Designing an antibody against D-mannonate oxidoreductase

The surface in question on this bacterial D-mannonate oxidoreductase is a helical stretch and the loops around it, and the binder is an antibody Fv. All structures and binding effects here are computed rather than measured, so they may be mistaken.

Target sequence: MACHEQVLANFGPCDILINGAGGNHPSATTDKEYYEPGDLDAATKSFFDLDETGVASVFNLNFMGILIPTQAFARDMVAREGCNILNISSMNAYTPLTKIPAYSGAKSAVSNFTQWLAVHFSRVGIRVNAIAPGFFSGKQNAALLWNPDGTPTARTKKILAATPMGRFGQAEELLGTLLFLLNNEAASFVTGVVIPVDGGFSAYSGV

Starting binder: VH: QVQLQQSGTELKKPGASVKISCKATGYDVTFRFTEWIKQRPGHGLEWIGEIYLKGGFLNYNENFKGKATFTANTSSNTVYMQLSSLTSEDSAVYYCARLSPGIGFEYWGQGTLVTVSA VL: DIVMTQSQKFMSTSVGDRVSVTCKASQNVEDDLAWYQEKPGQSPKTLIYSASSRASGVPDRFTGSASGTDFTLTITNVQSEDLAEYFCQQYGSSPLTFGGGTKLEIK

Backbone model:
């Protein structure tokens, strides 16, 4: 809300809102992919050790971090033509990753919320869509994907094997899909979609 | 069927270098991690490092940085390991293996014996 | 570096017996643990992956189990062809590391 007031005062109303806030939290992350006998008594953080405040913070960052800016800025969009909202979901909304139930759940909520907003704003000319990025270069997920020395973890090797293109995306490879969805002429009948940009990850069963 | 065929036995003098080949059949080396392993009698198995061509990953065990260098020829579906500045401690059997995610080293080459003697 | 310790370097058993080979990781490796069999004159062969899953073609008399950082390869109804050296290996964190090996001798 305070950020919205500063934007209006300095720059005027927005035609395009891109909601890209997101992240995970270590206290909402398990140490292992699988629960095993004895994990209740071990120093290992299991599902039963997930911190309620940490889980709530992940939902707050990922879901409320879209809802609140949308409330603030869409207020100016409903009376205008050609406005557009784009949300950054995740391929985790389609296929949850092990260890991160809160993040996966929150991103699934973002994808569903995109659909709800698209219907809600459909009569006032606001299109609402999302992209669902897979795994991209730039070490944004260092704690999950990379050892401290910068080498790939076993988890990263699993992700690459499950990605039919066999590589990470480059940040520039999001732009084509993003620009298509934002283009009112090209995408005039496109609203409420969540488009994966993930090198085939969400389409692949392993065979 | 998946197979890894390594080059044959090498006899080298100290200070020389050697290049071991690992030719894959039944899959494309570009899309798989290839692992290299050293085995000396009495010293067990030691991981040298790995290469993943599509992603551009080259990972060396710290103990082998400067000693081992990985390269590949994708047109022949072959990965190479070069060992430089050979000493008697480099006398070993060297294996290549394919990492299969979630399975570990599922396929192993037959091994290449390298002997370093004056 | 994660140290993989196989405290028994040699074990002797008889055909038909049950034997357990142990391996301890110095820190949590989750289930990123494999067991390899190396028979005399042959390259290593994967027996167990993901701590407890049998590789293709491996008899069901080979089982893997885990409790925390303690890993066990159990061979029931030992056969004469089980004469081999057995290695555990973690593949969760670089550098990938092997246990020192356990030689199984058949009386």

H: and L: mark the binder's heavy and light chains, and residues without a prefix belong to the target. Numbering runs sequentially along each chain. Each step is compared with the parent sequence, the best design so far.

Step 1. Problem: Would you expect H:Phe33Trp to destabilise the binder–target complex? Solution: Yes, the complex is likely destabilised. This CDR-H1 change enlarges an aromatic side chain, but neither version has a reliable pose, so contacts cannot explain the loss. The parent sequence stays.

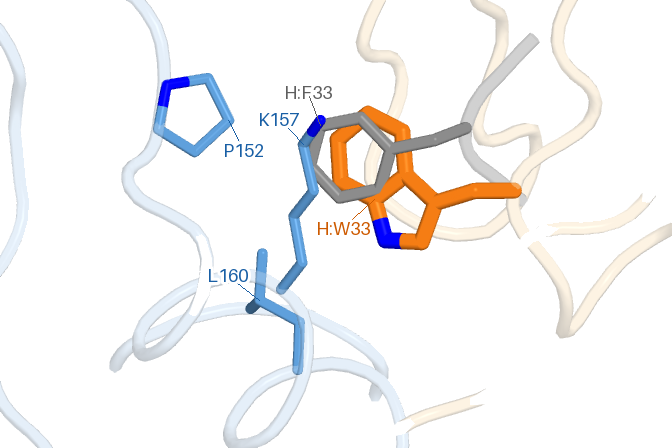
H:Phe33Trp near Pro152, Lys157 and Leu160, with the old side chain gray, the new one orange and target residues blue. These views use one predicted model apiece and draw its polar contacts as dashes; the discussion ignores those that don't recur across predictions.

Step 2. Problem: Does H:Glu50Trp impair binding to the target? Solution: Yes, binding is predicted to suffer. A bulky ring replaces a negative charge in CDR-H2, though with both poses uncertain, no particular contact can be blamed. H:Glu50 is kept.

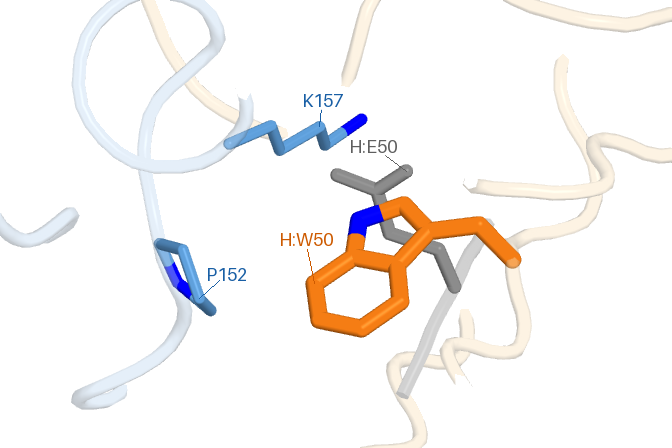
H:Glu50Trp near Pro152 and Lys157.

Step 3. Problem: Classify the effect of L:Gly92Tyr on binding as increased, decreased or unchanged. Solution: Predicted to be about unchanged. Adding a large side chain to CDR-L3 leaves the antibody's placement unresolved, and the change is dropped.

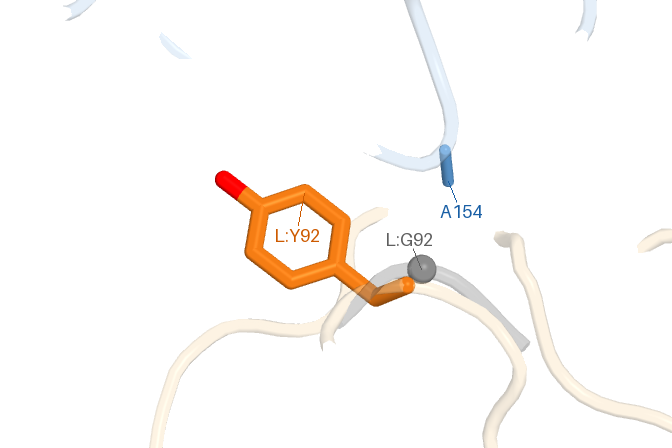
L:Gly92Tyr near Ala154.

Step 4. Problem: Evaluate L:Tyr91Thr: better binder, worse binder or equivalent? Solution: Roughly equivalent, by prediction. Shrinking this neighbouring CDR-L3 residue also yields no dependable pose, so the parent sequence stands.

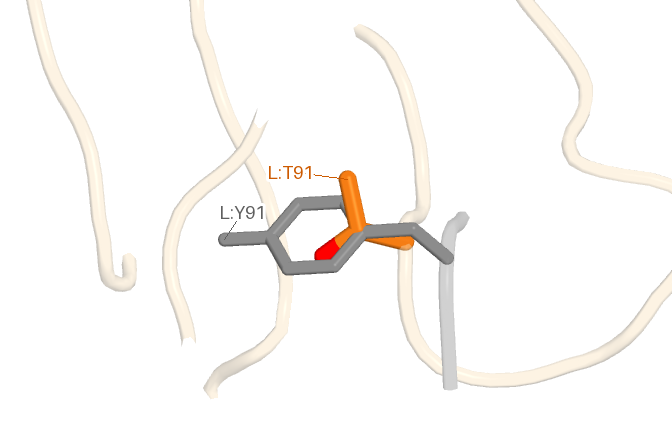
L:Tyr91Thr, with no target residue close enough to draw.

Step 5. Problem: How would L:Asp31Asn change the interaction with the target? Solution: It is predicted to strengthen it greatly. A credible pose now emerges, in which L:Asn31 of CDR-L1 hydrogen-bonds to Glu36. This target loop is rich in acidic residues, so aspartate was plausibly repelled, whereas the similarly sized, neutral asparagine can donate a hydrogen bond. This becomes the parent sequence.

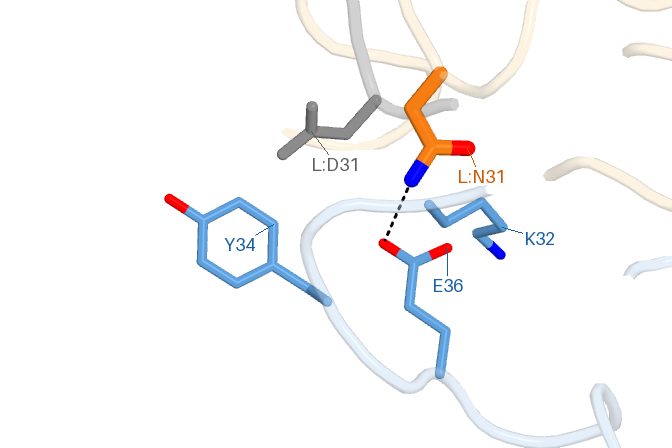
L:Asp31Asn near Lys32, Tyr34 and Glu36.

Step 6. Problem: Would you expect L:Gly92Asn to destabilise the complex? Solution: No, stability likely stays about the same. The glycine only grazes Thr153 and Ala154, while the asparagine forms a backbone-to-backbone hydrogen bond with Ala154. That bond needs no particular side chain, and with tyrosine also neutral, the position seems tolerant. Glycine remains.

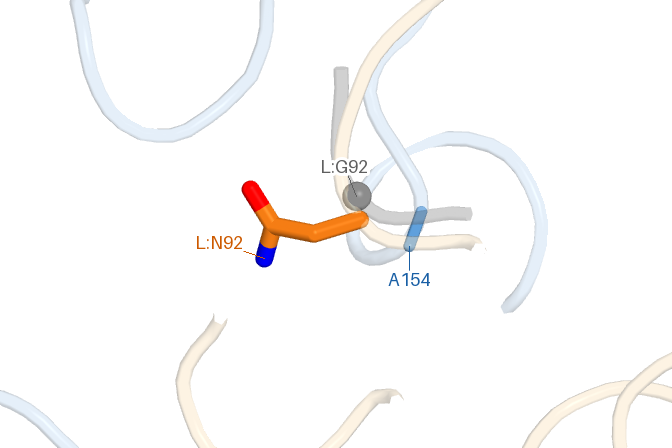
L:Gly92Asn near Ala154.

Step 7. Problem: Does H:Ile103Leu impair binding? Solution: No, predicted binding is left essentially intact. Neither isomer holds a lasting contact with the target from this CDR-H3 position, which may be why moving the branch point matters little here. The parent sequence is unchanged.

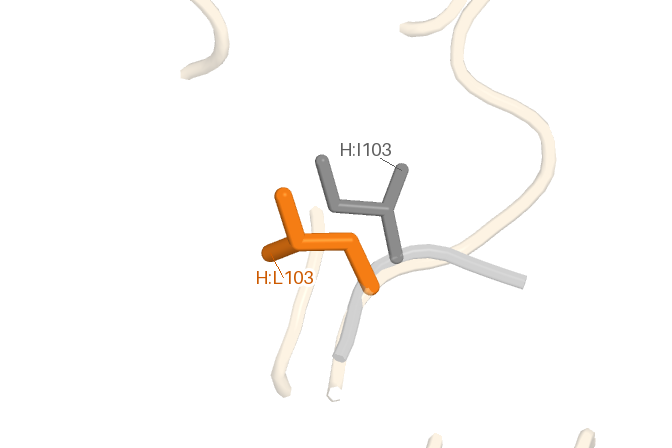
H:Ile103Leu, with no target residue within drawing range.

Step 8. Problem: Classify the joint effect of H:Tyr52Ile and L:Tyr91Ala on binding. Solution: Sharply decreased, in the prediction. H:Tyr52 of CDR-H2 rests against Leu160 and hydrogen-bonds to the Gly166 backbone, while L:Tyr91 just brushes Ala154. With both replaced, the pose becomes unreliable. Losing the heavy-chain ring and hydroxyl is a plausible cause, but the two changes are not separated. Both are discarded.

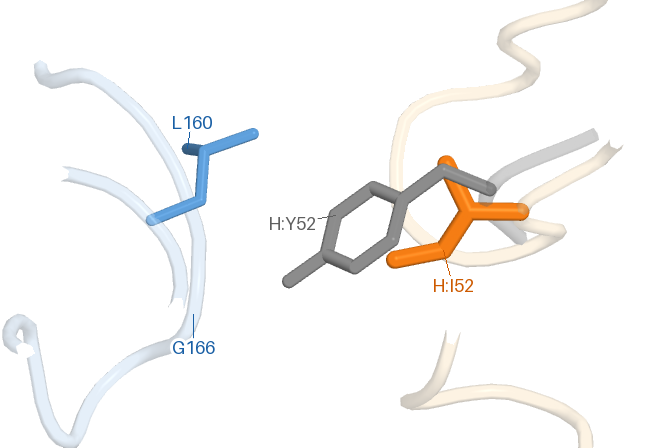
H:Tyr52Ile near Leu160 and Gly166.

Step 9. Problem: Evaluate H:Gly55Met: better binder, worse binder or equivalent? Solution: A better binder, as modelled. The CDR-H2 glycine scarcely reaches Gly166, whereas methionine lies against Leu160, Arg167 and Phe168. Its flexible, nonpolar side chain probably covers a greasy surface that glycine leaves bare. Elsewhere, H:Phe31 gains contact with Met165, although L:Asp32 comes close to the like-charged Glu33. The change is carried forward.

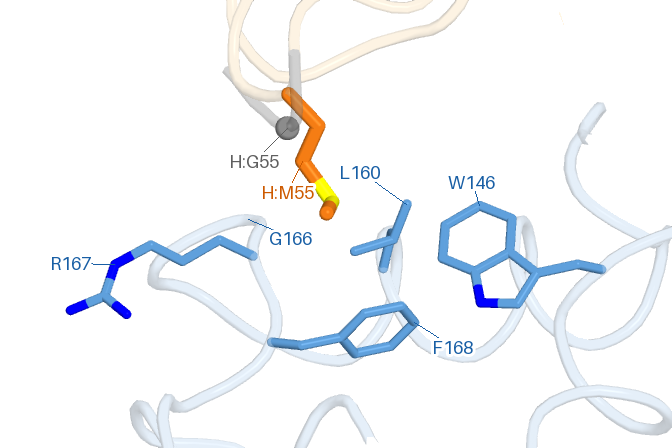
H:Gly55Met near Trp146, Leu160, Gly166, Arg167 and Phe168.

Step 10. Problem: How would H:Phe57Ile together with H:Ile103Leu change the interaction? Solution: They are expected to strengthen it. In CDR-H2, H:Ile57 keeps the phenylalanine's contacts with Trp146 and Pro152. H:Leu103 now nestles against Ala154, Lys157 and Lys158, probably using the lysines' hydrocarbon stems, where isoleucine had no stable contact. L:Asn31 adds packing on Lys32 and hydrogen bonds to the Glu33 and Tyr34 backbone, while H:Phe31 loses Gly166 and H:Pro101 loosens from Lys158 and Ala161. The leucine alone was neutral in an earlier parent and H:Phe57Ile is untested alone, so the credit belongs to the pair. Both enter the parent sequence.

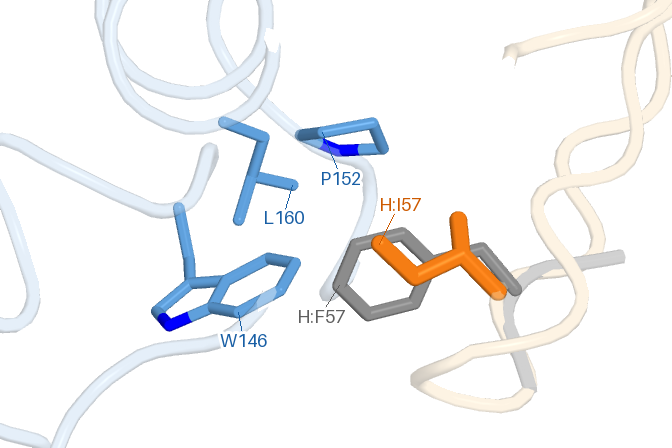
H:Phe57Ile near Trp146, Pro152 and Leu160.

Step 11. Problem: Would you expect H:Lys54Arg to destabilise the complex? Solution: No, its stability is likely much the same. Both side chains lie against Gly166 and Arg167 from CDR-H2. The arginine adds a hydrogen bond to the Met165 backbone but brings its positive charge close to Arg167, and the two effects may cancel. Lysine stays.

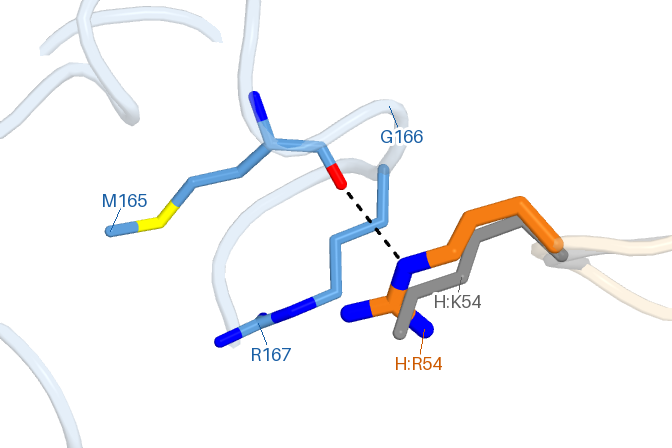
H:Lys54Arg near Met165, Gly166 and Arg167.

Step 12. Problem: Does H:Pro101Arg impair binding? Solution: No, computed binding hardly moves. The CDR-H3 proline makes only glancing contact with Lys158 and Ala161. Arginine reaches Ala161, Tyr204 and Gly206, hydrogen-bonding to the Ala161 backbone and to Tyr204. The contacts do not explain the lack of gain, though immobilising a long, charged side chain has a cost. Proline is retained.

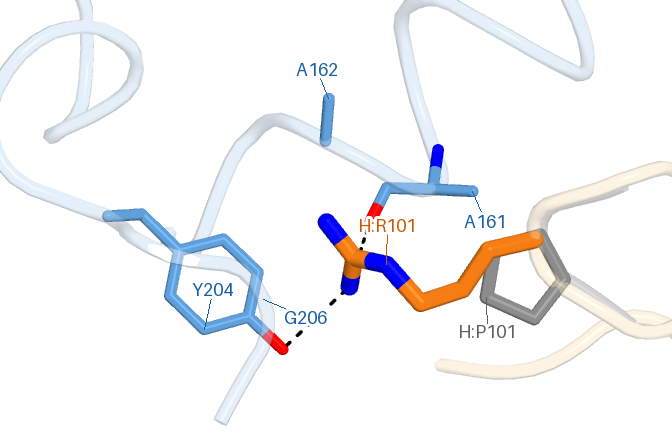
H:Pro101Arg near Ala161, Ala162, Tyr204 and Gly206.

Step 13. Problem: Classify the effect of H:Phe33Gln on binding. Solution: A large predicted decrease. The phenylalanine sits against Pro152, Lys157 and Leu160, and with glutamine the model no longer places the antibody reliably. A polar amide probably suits this largely nonpolar spot poorly. Since tryptophan also fared worse in the starting design, size and shape seem to matter too. H:Phe33 stays.

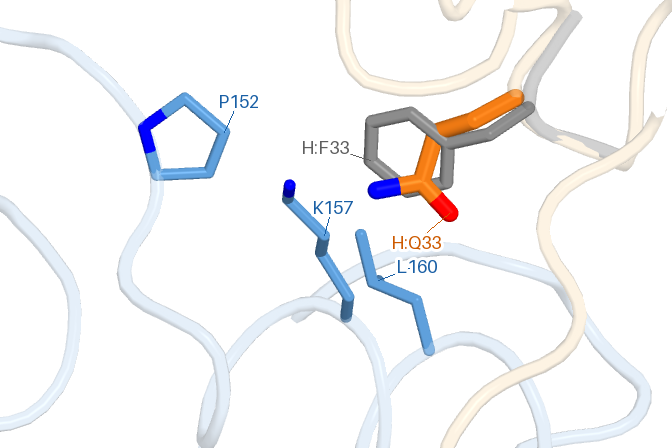
H:Phe33Gln laid onto the parent's pose, near Pro152, Lys157 and Leu160.

Step 14. Problem: Evaluate L:Ser94Trp: better binder, worse binder or equivalent? Solution: A worse binder, by prediction. The CDR-L3 serine skims Asn147 and Thr151. Tryptophan presses on Thr151, but L:Asn31 loses its hydrogen bond to the Glu33 backbone, suggesting that the bulk nudges the light chain out of place. The change is dropped.

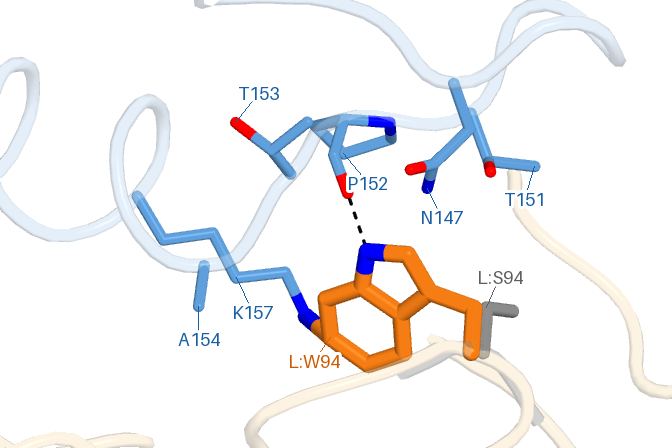
L:Ser94Trp near Asn147, Thr151, Pro152, Thr153, Ala154 and Lys157.

The best design overall comes from step 10 and carries L:Asp31Asn, H:Gly55Met, H:Phe57Ile and H:Ile103Leu. It is predicted to bind far better than the start, with moderate confidence in its interface.

Final binder: VH: QVQLQQSGTELKKPGASVKISCKATGYDVTFRFTEWIKQRPGHGLEWIGEIYLKMGILNYNENFKGKATFTANTSSNTVYMQLSSLTSEDSAVYYCARLSPGLGFEYWGQGTLVTVSA VL: DIVMTQSQKFMSTSVGDRVSVTCKASQNVENDLAWYQEKPGQSPKTLIYSASSRASGVPDRFTGSASGTDFTLTITNVQSEDLAEYFCQQYGSSPLTFGGGTKLEIK

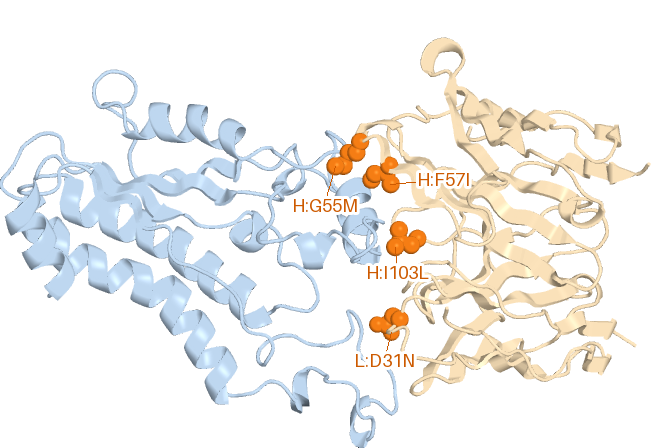
The whole final complex, with the target pale blue, the binder pale orange and side chains that differ from the start as orange spheres.

What does this target want? The predictions favor nonpolar side chains over Trp146, Pro152, Leu160 and Phe168: phenylalanine at H:33, methionine at H:55 and isoleucine at H:57, the last paired with leucine at H:103 against the helix. Tyrosine at H:52 supplies both packing and a hydrogen bond to the Gly166 backbone. At the acidic loop, they favor a neutral hydrogen-bond donor at L:31, facing Glu36. Salt bridges complete the modelled interface, joining H:Glu50 to Lys157, L:Glu30 to Lys99 and L:Asp32 to Lys158.

The predictions argue against a negative charge at L:31, glutamine at H:33, tryptophan at H:33, H:50 or L:94, and removing the H:52 and L:91 tyrosines together. Extra hydrogen bonds from L:92, H:54 or H:101 bring no clear predicted gain.